# Design review: a minibinder against a Rhodobacterales Tat pathway signal sequence domain protein

The target is a Tat pathway signal sequence domain protein from Rhodobacterales, and the sequence used here may be a single domain of it.

Target sequence: MRAPRLRLACLATALGFGTLAGQALAQEAEEPASTALFVELNTLSPLEGGCRLTFMATNALGTDVEQLVLETVLMTTEGKVDRLTLFDLRELPANRPRVRQFDVSGLACDALGRVLINGIDTCTGEGLDREACSDRLDLSTRAGVEVIG

The site consists mostly of beta strands and mixes hydrophobic, polar and charged side chains. The binder is a 93-residue miniprotein.

Starting design: MEFRDEKGDIIRVEAVRMEENGRPYLSLDLYLRKKGSEMIALGGVARLPLDPNYPFDDETFEEALERAEEYLKRRGFSEELIRRALDYVRSLR

Predicted structure:
Amino acid sequence: MRAPRLRLACLATALGFGTLAGQALAQEAEEPASTALFVELNTLSPLEGGCRLTFMATNALGTDVEQLVLETVLMTTEGKVDRLTLFDLRELPANRPRVRQFDVSGLACDALGRVLINGIDTCTGEGLDREACSDRLDLSTRAGVEVIG
Amino acid sequence: MEFRDEKGDIIRVEAVRMEENGRPYLSLDLYLRKKGSEMIALGGVARLPLDPNYPFDDETFEEALERAEEYLKRRGFSEELIRRALDYVRSLR
């Protein structure tokens, strides 16, 4: 059998123990708590005369946000800009999810094609500014309408 | 209803009738323009229930207006222009 001399590769197994211990320590050092400002478009609720947008916001920045105001662009299913809108998500205490709802008049939910987060208008709190918050903004949707930015 | 000042700044108040499960209310929105800028909506300022079976919460309404006032001041609207717009909002109750 040609292969019995390749079984001397068992020497590599002893070296594996040392590398596994090193990998475990490196993995602990490389997995800090996620630092992000999560904003999810959670639900669209039809209203007579408009649409209610429900956002779920989770502040994982490690410090309280005293006020978050998003500058948004609401786009129709045809890809046209409907309007620019400021959504004031208010205070977001660290690690406490908040639900914020906004009624948009004159636009049916099924006519809303996309929500563009055009920027952060306001982000206040200890050590926070618009750039710091914008760099950590993590957008998602489960409402069937894309949220981009 | 649109309010303007001598600097060319604008606050427009819109009251739009909407319904939730057959329960009517007014959606109160502010549309804002600083001179030289695009008009932008400040969405969801306040809701005024029109259904007599919905309790009206004066404290929540006034808290919403105070929050809007603080934001408008930070955005550089004059106190007089803000007062005119928000007095009109209060008159819709």

All structures and binding effects described here come from computation, not from measurement. Each variant is made from the working design, the best so far, and compared with it. Changes are always in the binder, and target residues are labelled as such.

## The paired strand and its charged flanks

In the starting design, A41 in binder strand 4 and G43 just beyond it pair backbone to backbone with the target strand spanning L84 to L86. On one flank, binder strands 2, 3 and 5 meet target E48, R52, D103 and S105. On the other, helix 1 reaches target Q67, V69, R90 and D121.

The first variant, M39R + R67K, ranks far lower than the starting design. M39 is a loop residue with no stable target contact, while R67 in the helix lies against target R90, despite their like charges, and forms a salt bridge with target E91. Lysine keeps the charge but lacks arginine's flat guanidinium group. The variant has no reliable bound model, so the cause remains open.

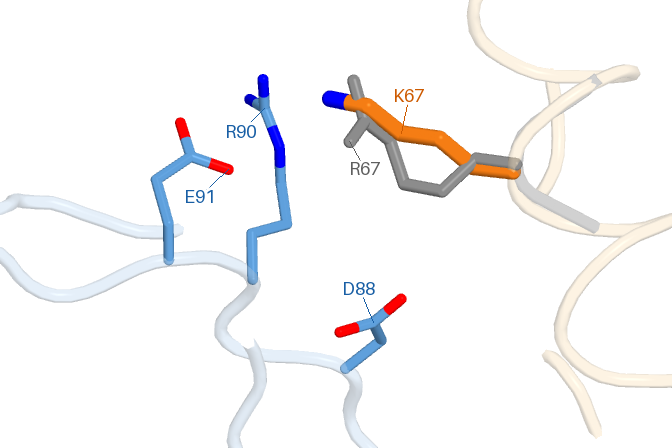
R67K near target D88, R90 and E91, with the variant overlaid on the earlier pose, the old side chain in gray, the new one in orange and target residues in blue. Only one of the repeated predictions is pictured each time, with dashes for its possible hydrogen bonds; the text goes by what most predictions agree on, which may be fewer bonds.

For I40L + R47L, the predicted effect is negative. I40 in strand 4 rests against target E71, L84, T85 and L86, whereas leucine reaches only target L84 and L86. In strand 5, L47 cannot keep the salt bridge from R47 to target D103. Either loss could matter.

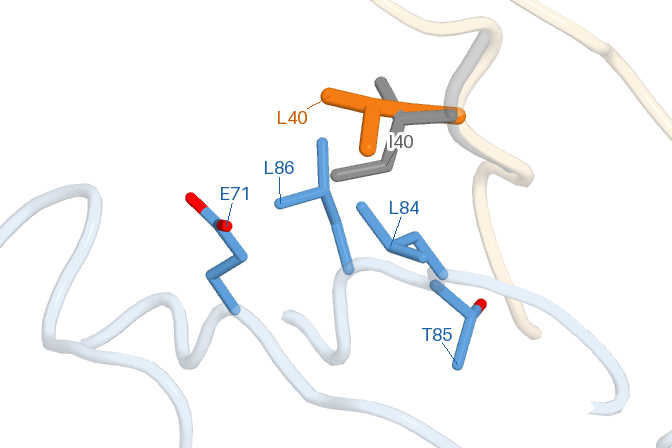
I40L beside target E71, L84, T85 and L86.

Y25K + R47K is far inferior by the score. Y25 in strand 3 hydrogen-bonds to target D103, and lysine there finds no lasting partner. K47 preserves the salt bridge to target D103, which suggests that losing the tyrosine is the greater cost, although strand 2 contacts also rearrange.

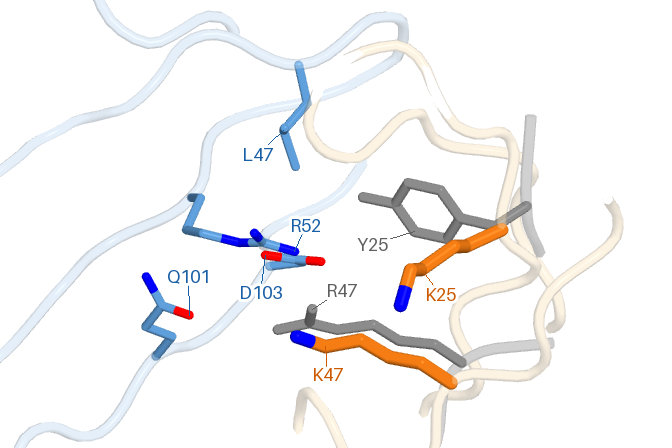
R47K and Y25K with target L47, R52, Q101 and D103.

A41M + L42P has a strongly negative predicted effect. A41 supplies backbone pairing and L42 leans on target L86, but the variant cannot be placed with confidence. Proline lacks a backbone NH and tends to distort strands, so it is a plausible culprit, though methionine is not tested separately.

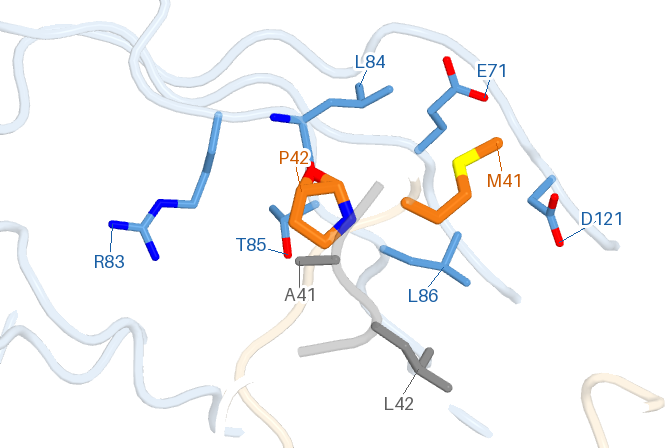
A41M and L42P along target R83 to L86, with target E71 and D121.

On its own, R67W ranks far lower. Tryptophan gives up the contacts with target R90 and E91 and only grazes target D88. A bulky, neutral ring appears to be a poor substitute for arginine in this charged patch.

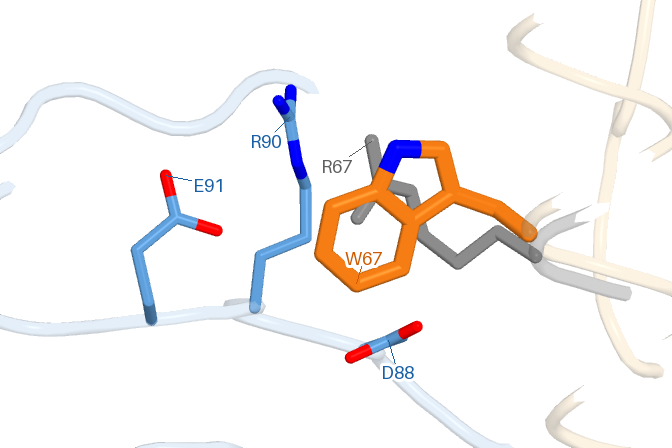
R67W beside target D88, R90 and E91.

With Y25K + R67Y, the design is far inferior by the score. The changes replace the partner of target D103 on one flank and that of target R90 and E91 on the other. No dependable pose emerges to show what the new side chains do.

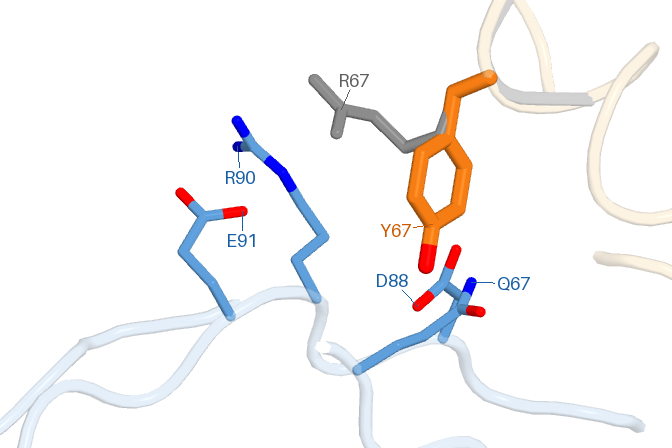
R67Y overlaid on the earlier pose, near target Q67, D88, R90 and E91.

M18P + Y71F ranks lower. M18 in strand 2 touches target L47, G49, G50 and S105. Proline keeps none of this, and neighbouring E19 loses its backbone bond to target E48. In the helix, F71 retains the packing against target V69 and L86 but lacks the hydroxyl that bonds to target D121. The two effects cannot be separated.

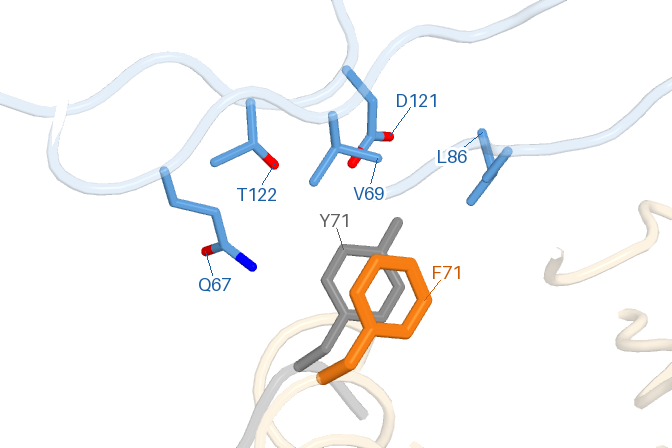
Y71F among target Q67, V69, L86, D121 and T122.

The predicted effect of Y31E is strongly negative. Y31 in strand 3 only brushes target R83, and the variant has no trustworthy pose, so the contacts do not explain the result. The tyrosine may help support the binder's own fold.

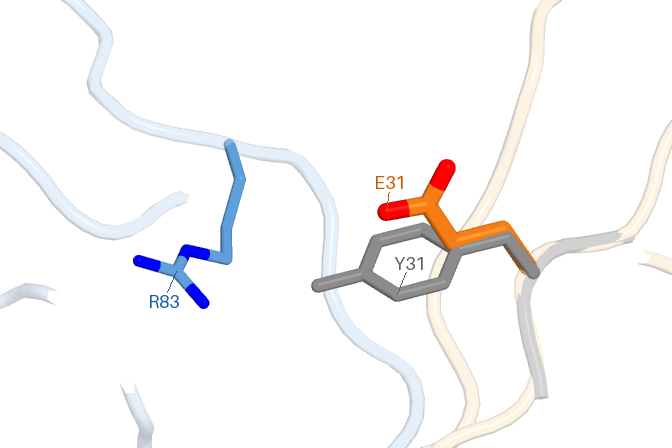
Y31E overlaid on the earlier pose, next to target R83.

Y31F + L42D ranks far below the working design. No reliable complex is predicted. F31 keeps the aromatic ring, whereas D42 puts a charge where leucine lay against target L86, making aspartate the likelier cause on chemical grounds.

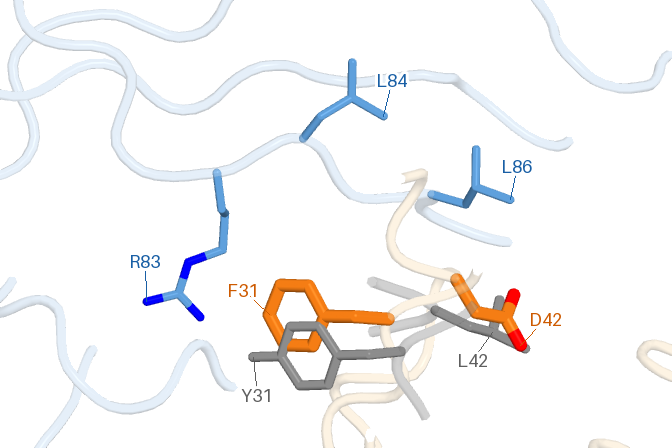
L42D and Y31F with target R83, L84 and L86.

R47E + R67E is inferior by the score. Binder R47 and R67 sit close to the like charges of target R52 and R90, respectively, but each also has an acidic partner. Reversing the charges removes those salt bridges, sets E47 beside the like charge of target D103, and leaves E67 hardly reaching target R90. In such mixed patches, relieving one repulsion may cost more than it returns.

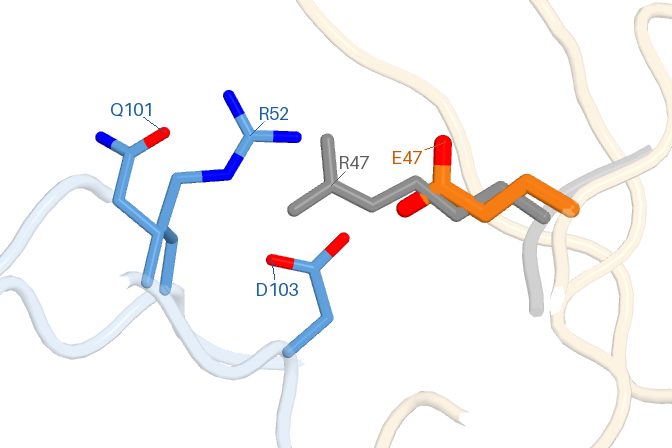
R47E near target R52, Q101 and D103.

## Strand 2, strand 4 and the helix face

V16Q ranks higher and becomes the working design. Both side chains rest on target S105 from strand 2. Elsewhere, M18 gains contact with target D103 and the G43 backbone bonds to target T85, while A41 loses its backbone bond to target L84. The local contact does not explain the gain, which may reflect a small resettling of the interface.

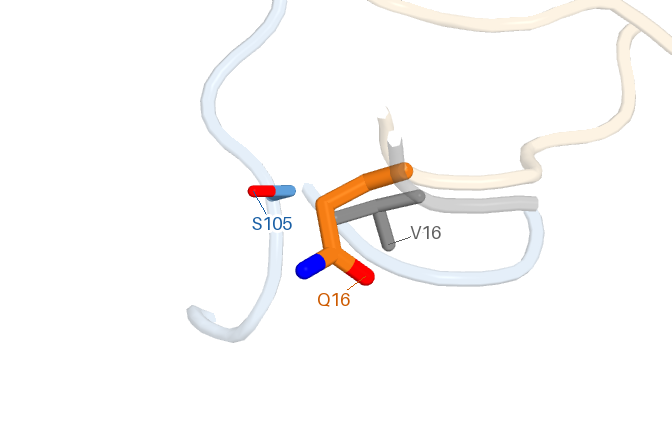
V16Q beside target S105.

For A41L + A68I, the predicted effect is positive, and both changes carry forward. L41 keeps the packing on target T85 and the backbone bond to target L86, though not alanine's hydrogen bond to target T85. Position 68 in the helix has no persistent target contact before or after, so any contribution is probably indirect. New hydrogen bonds join Y25 to target R52, R47 to target Q101 and the D57 backbone to target R90, while Q16 and M18 lose some packing. Neither change can take the credit alone.

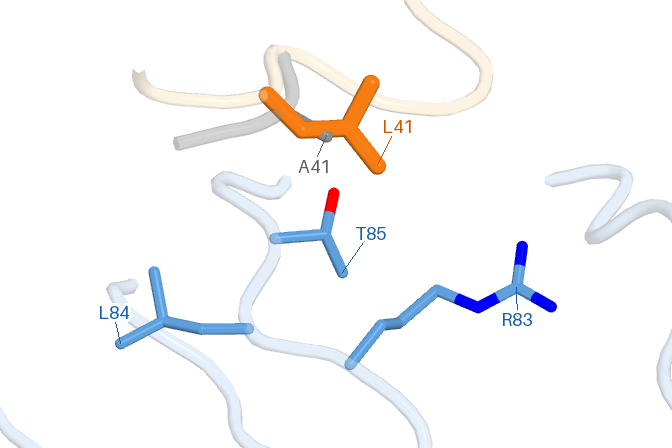
A41L with target R83, L84 and T85.

Q16R + Y71N is superior by the score and replaces the working design. Q16 has by now no stable contact, whereas the longer arginine reaches target S105 and hydrogen-bonds to the backbone of target E48. N71 exchanges tyrosine's contacts with target V69 and D121 for a hydrogen bond to target D88. Both new side chains are good hydrogen-bond donors, and either or both may account for the gain.

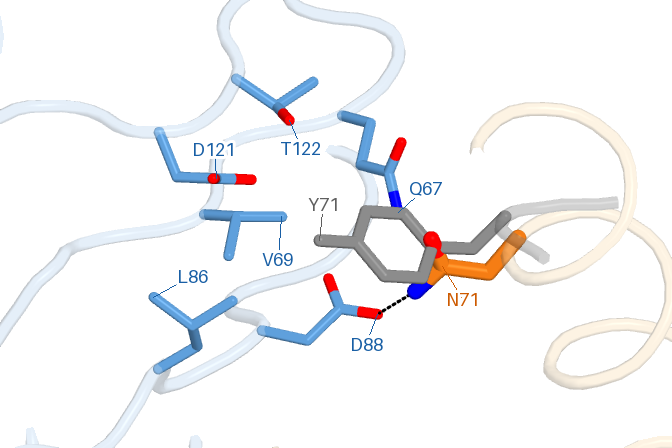
Y71N among target Q67, V69, L86, D88, D121 and T122.

## The loop and helix around target D88 and R90

D57N ranks about level with the working design and is not kept. The backbone bond from this loop position to target R90 disappears, as does a salt bridge from R67 to target D88, and asparagine only skims target Q101. Those bonds seem dispensable in this setting.

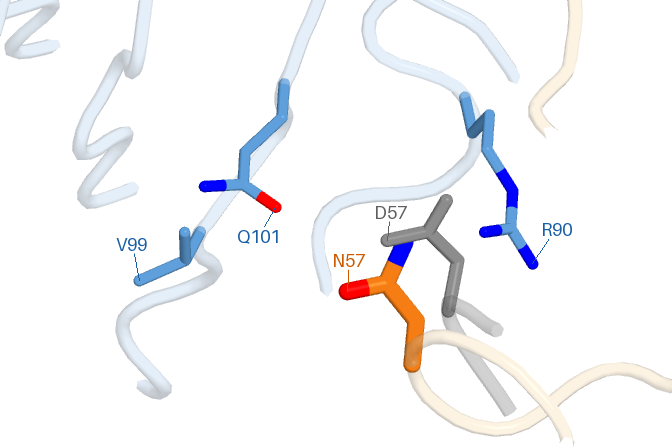
D57N near target R90, V99 and Q101.

R47L + N71V has a large negative predicted effect. The hydrogen bonds from R47 to target Q101 and from N71 to target D88 are lost. L47 finds no consistent partner, V71 makes only glancing contacts, and the binder shifts on the target. This fits a preference for hydrogen-bonding side chains at these positions, without showing which matters more.

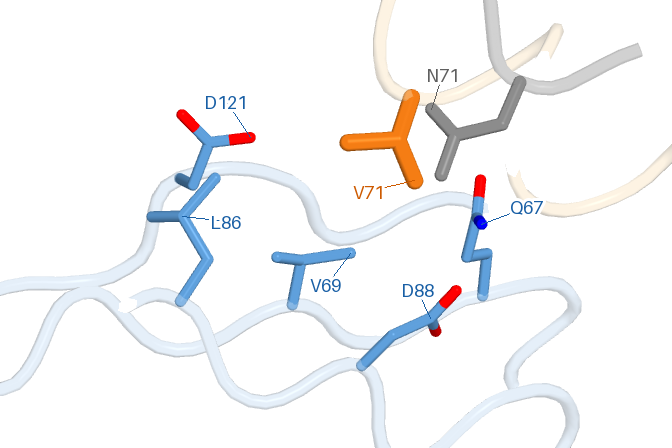
N71V with target Q67, V69, L86, D88 and D121.

## The strand beside target T85

L41Y + G44E ranks far lower. L41 lies against target T85, and G44 in the following loop sits at the fringe of target Q101, F102 and D103. Larger side chains could crowd the pairing, or the loop may need glycine's flexibility, but the variant gives no reliable pose to check.

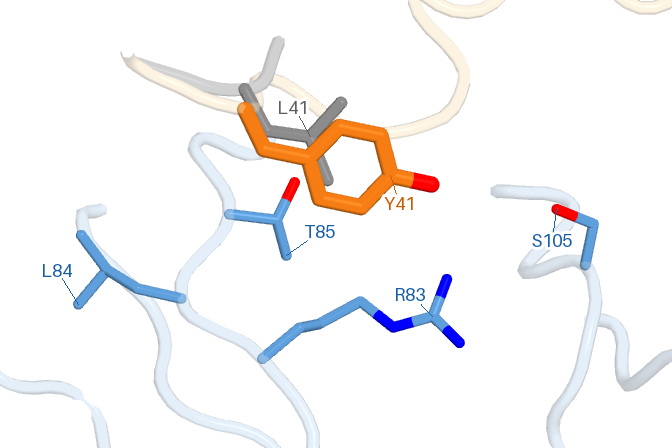
L41Y overlaid on the earlier pose, near target R83, L84, T85 and S105.

E20Y + L41Q is far inferior by the score. In strand 2, the salt bridge from E20 to target R52 gives way to a faint tyrosine contact. Q41 keeps leucine's contacts and adds a hydrogen bond to target T85. The lost salt bridge is therefore the more evident explanation, though it is not isolated.

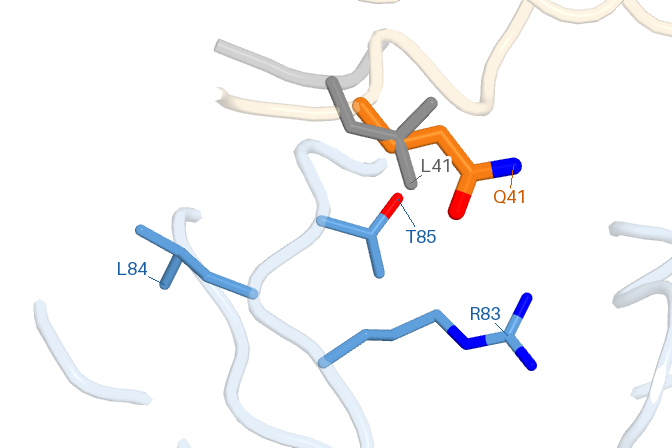
L41Q beside target R83, L84 and T85.

## The interface as a whole

The best design carries V16R + A41L + A68I + Y71N, with position 16 passing through glutamine on the way. It ranks far higher than the start, and its interface is predicted with confidence.

Final design: MEFRDEKGDIIRVEARRMEENGRPYLSLDLYLRKKGSEMILLGGVARLPLDPNYPFDDETFEEALERIEENLKRRGFSEELIRRALDYVRSLR

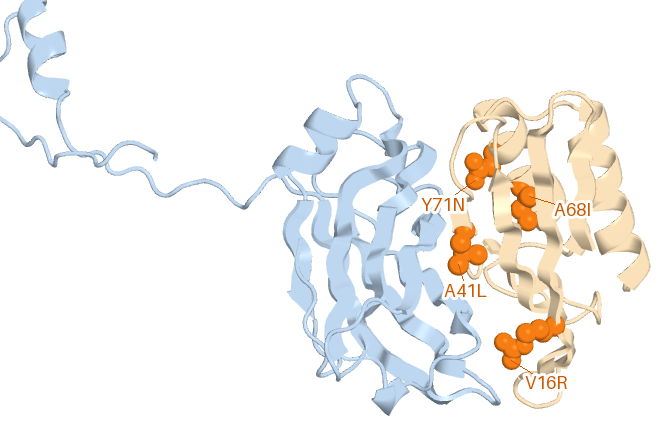
The final complex, with the target in pale blue, the binder in pale orange and side chains that differ from the start as orange spheres.

The predictions favor a binder that pairs its backbone with target L86 through positions 41 and 43, with hydrophobic side chains alongside: L41 against target T85 and L42 against target L86. Variants with proline or aspartate at 42, or with tyrosine at 41 plus glutamate at 44, lose a credible pose.

On the sheet flank, they favor polar partners: arginine at 16 for the backbone of target E48, an acid at 20 for target R52, tyrosine at 25 for target R52 and D103, and arginine at 47 for target Q101. On the helix flank, they favor arginine at 67 beside target D88 and R90, and a hydrogen-bond donor such as asparagine at 71. Binder S27, E59, R74 and R75 also engage target D103, R90, Q67 and D121, respectively, but no variant tests them.

The clearest changes to avoid are R67W and Y31E, each tested alone. Most other preferences rest on paired changes and are less certain. Taken together, the predictions argue against proline in the contacting strands, and against replacing the flanks' charged or hydrogen-bonding side chains with hydrophobic or oppositely charged ones.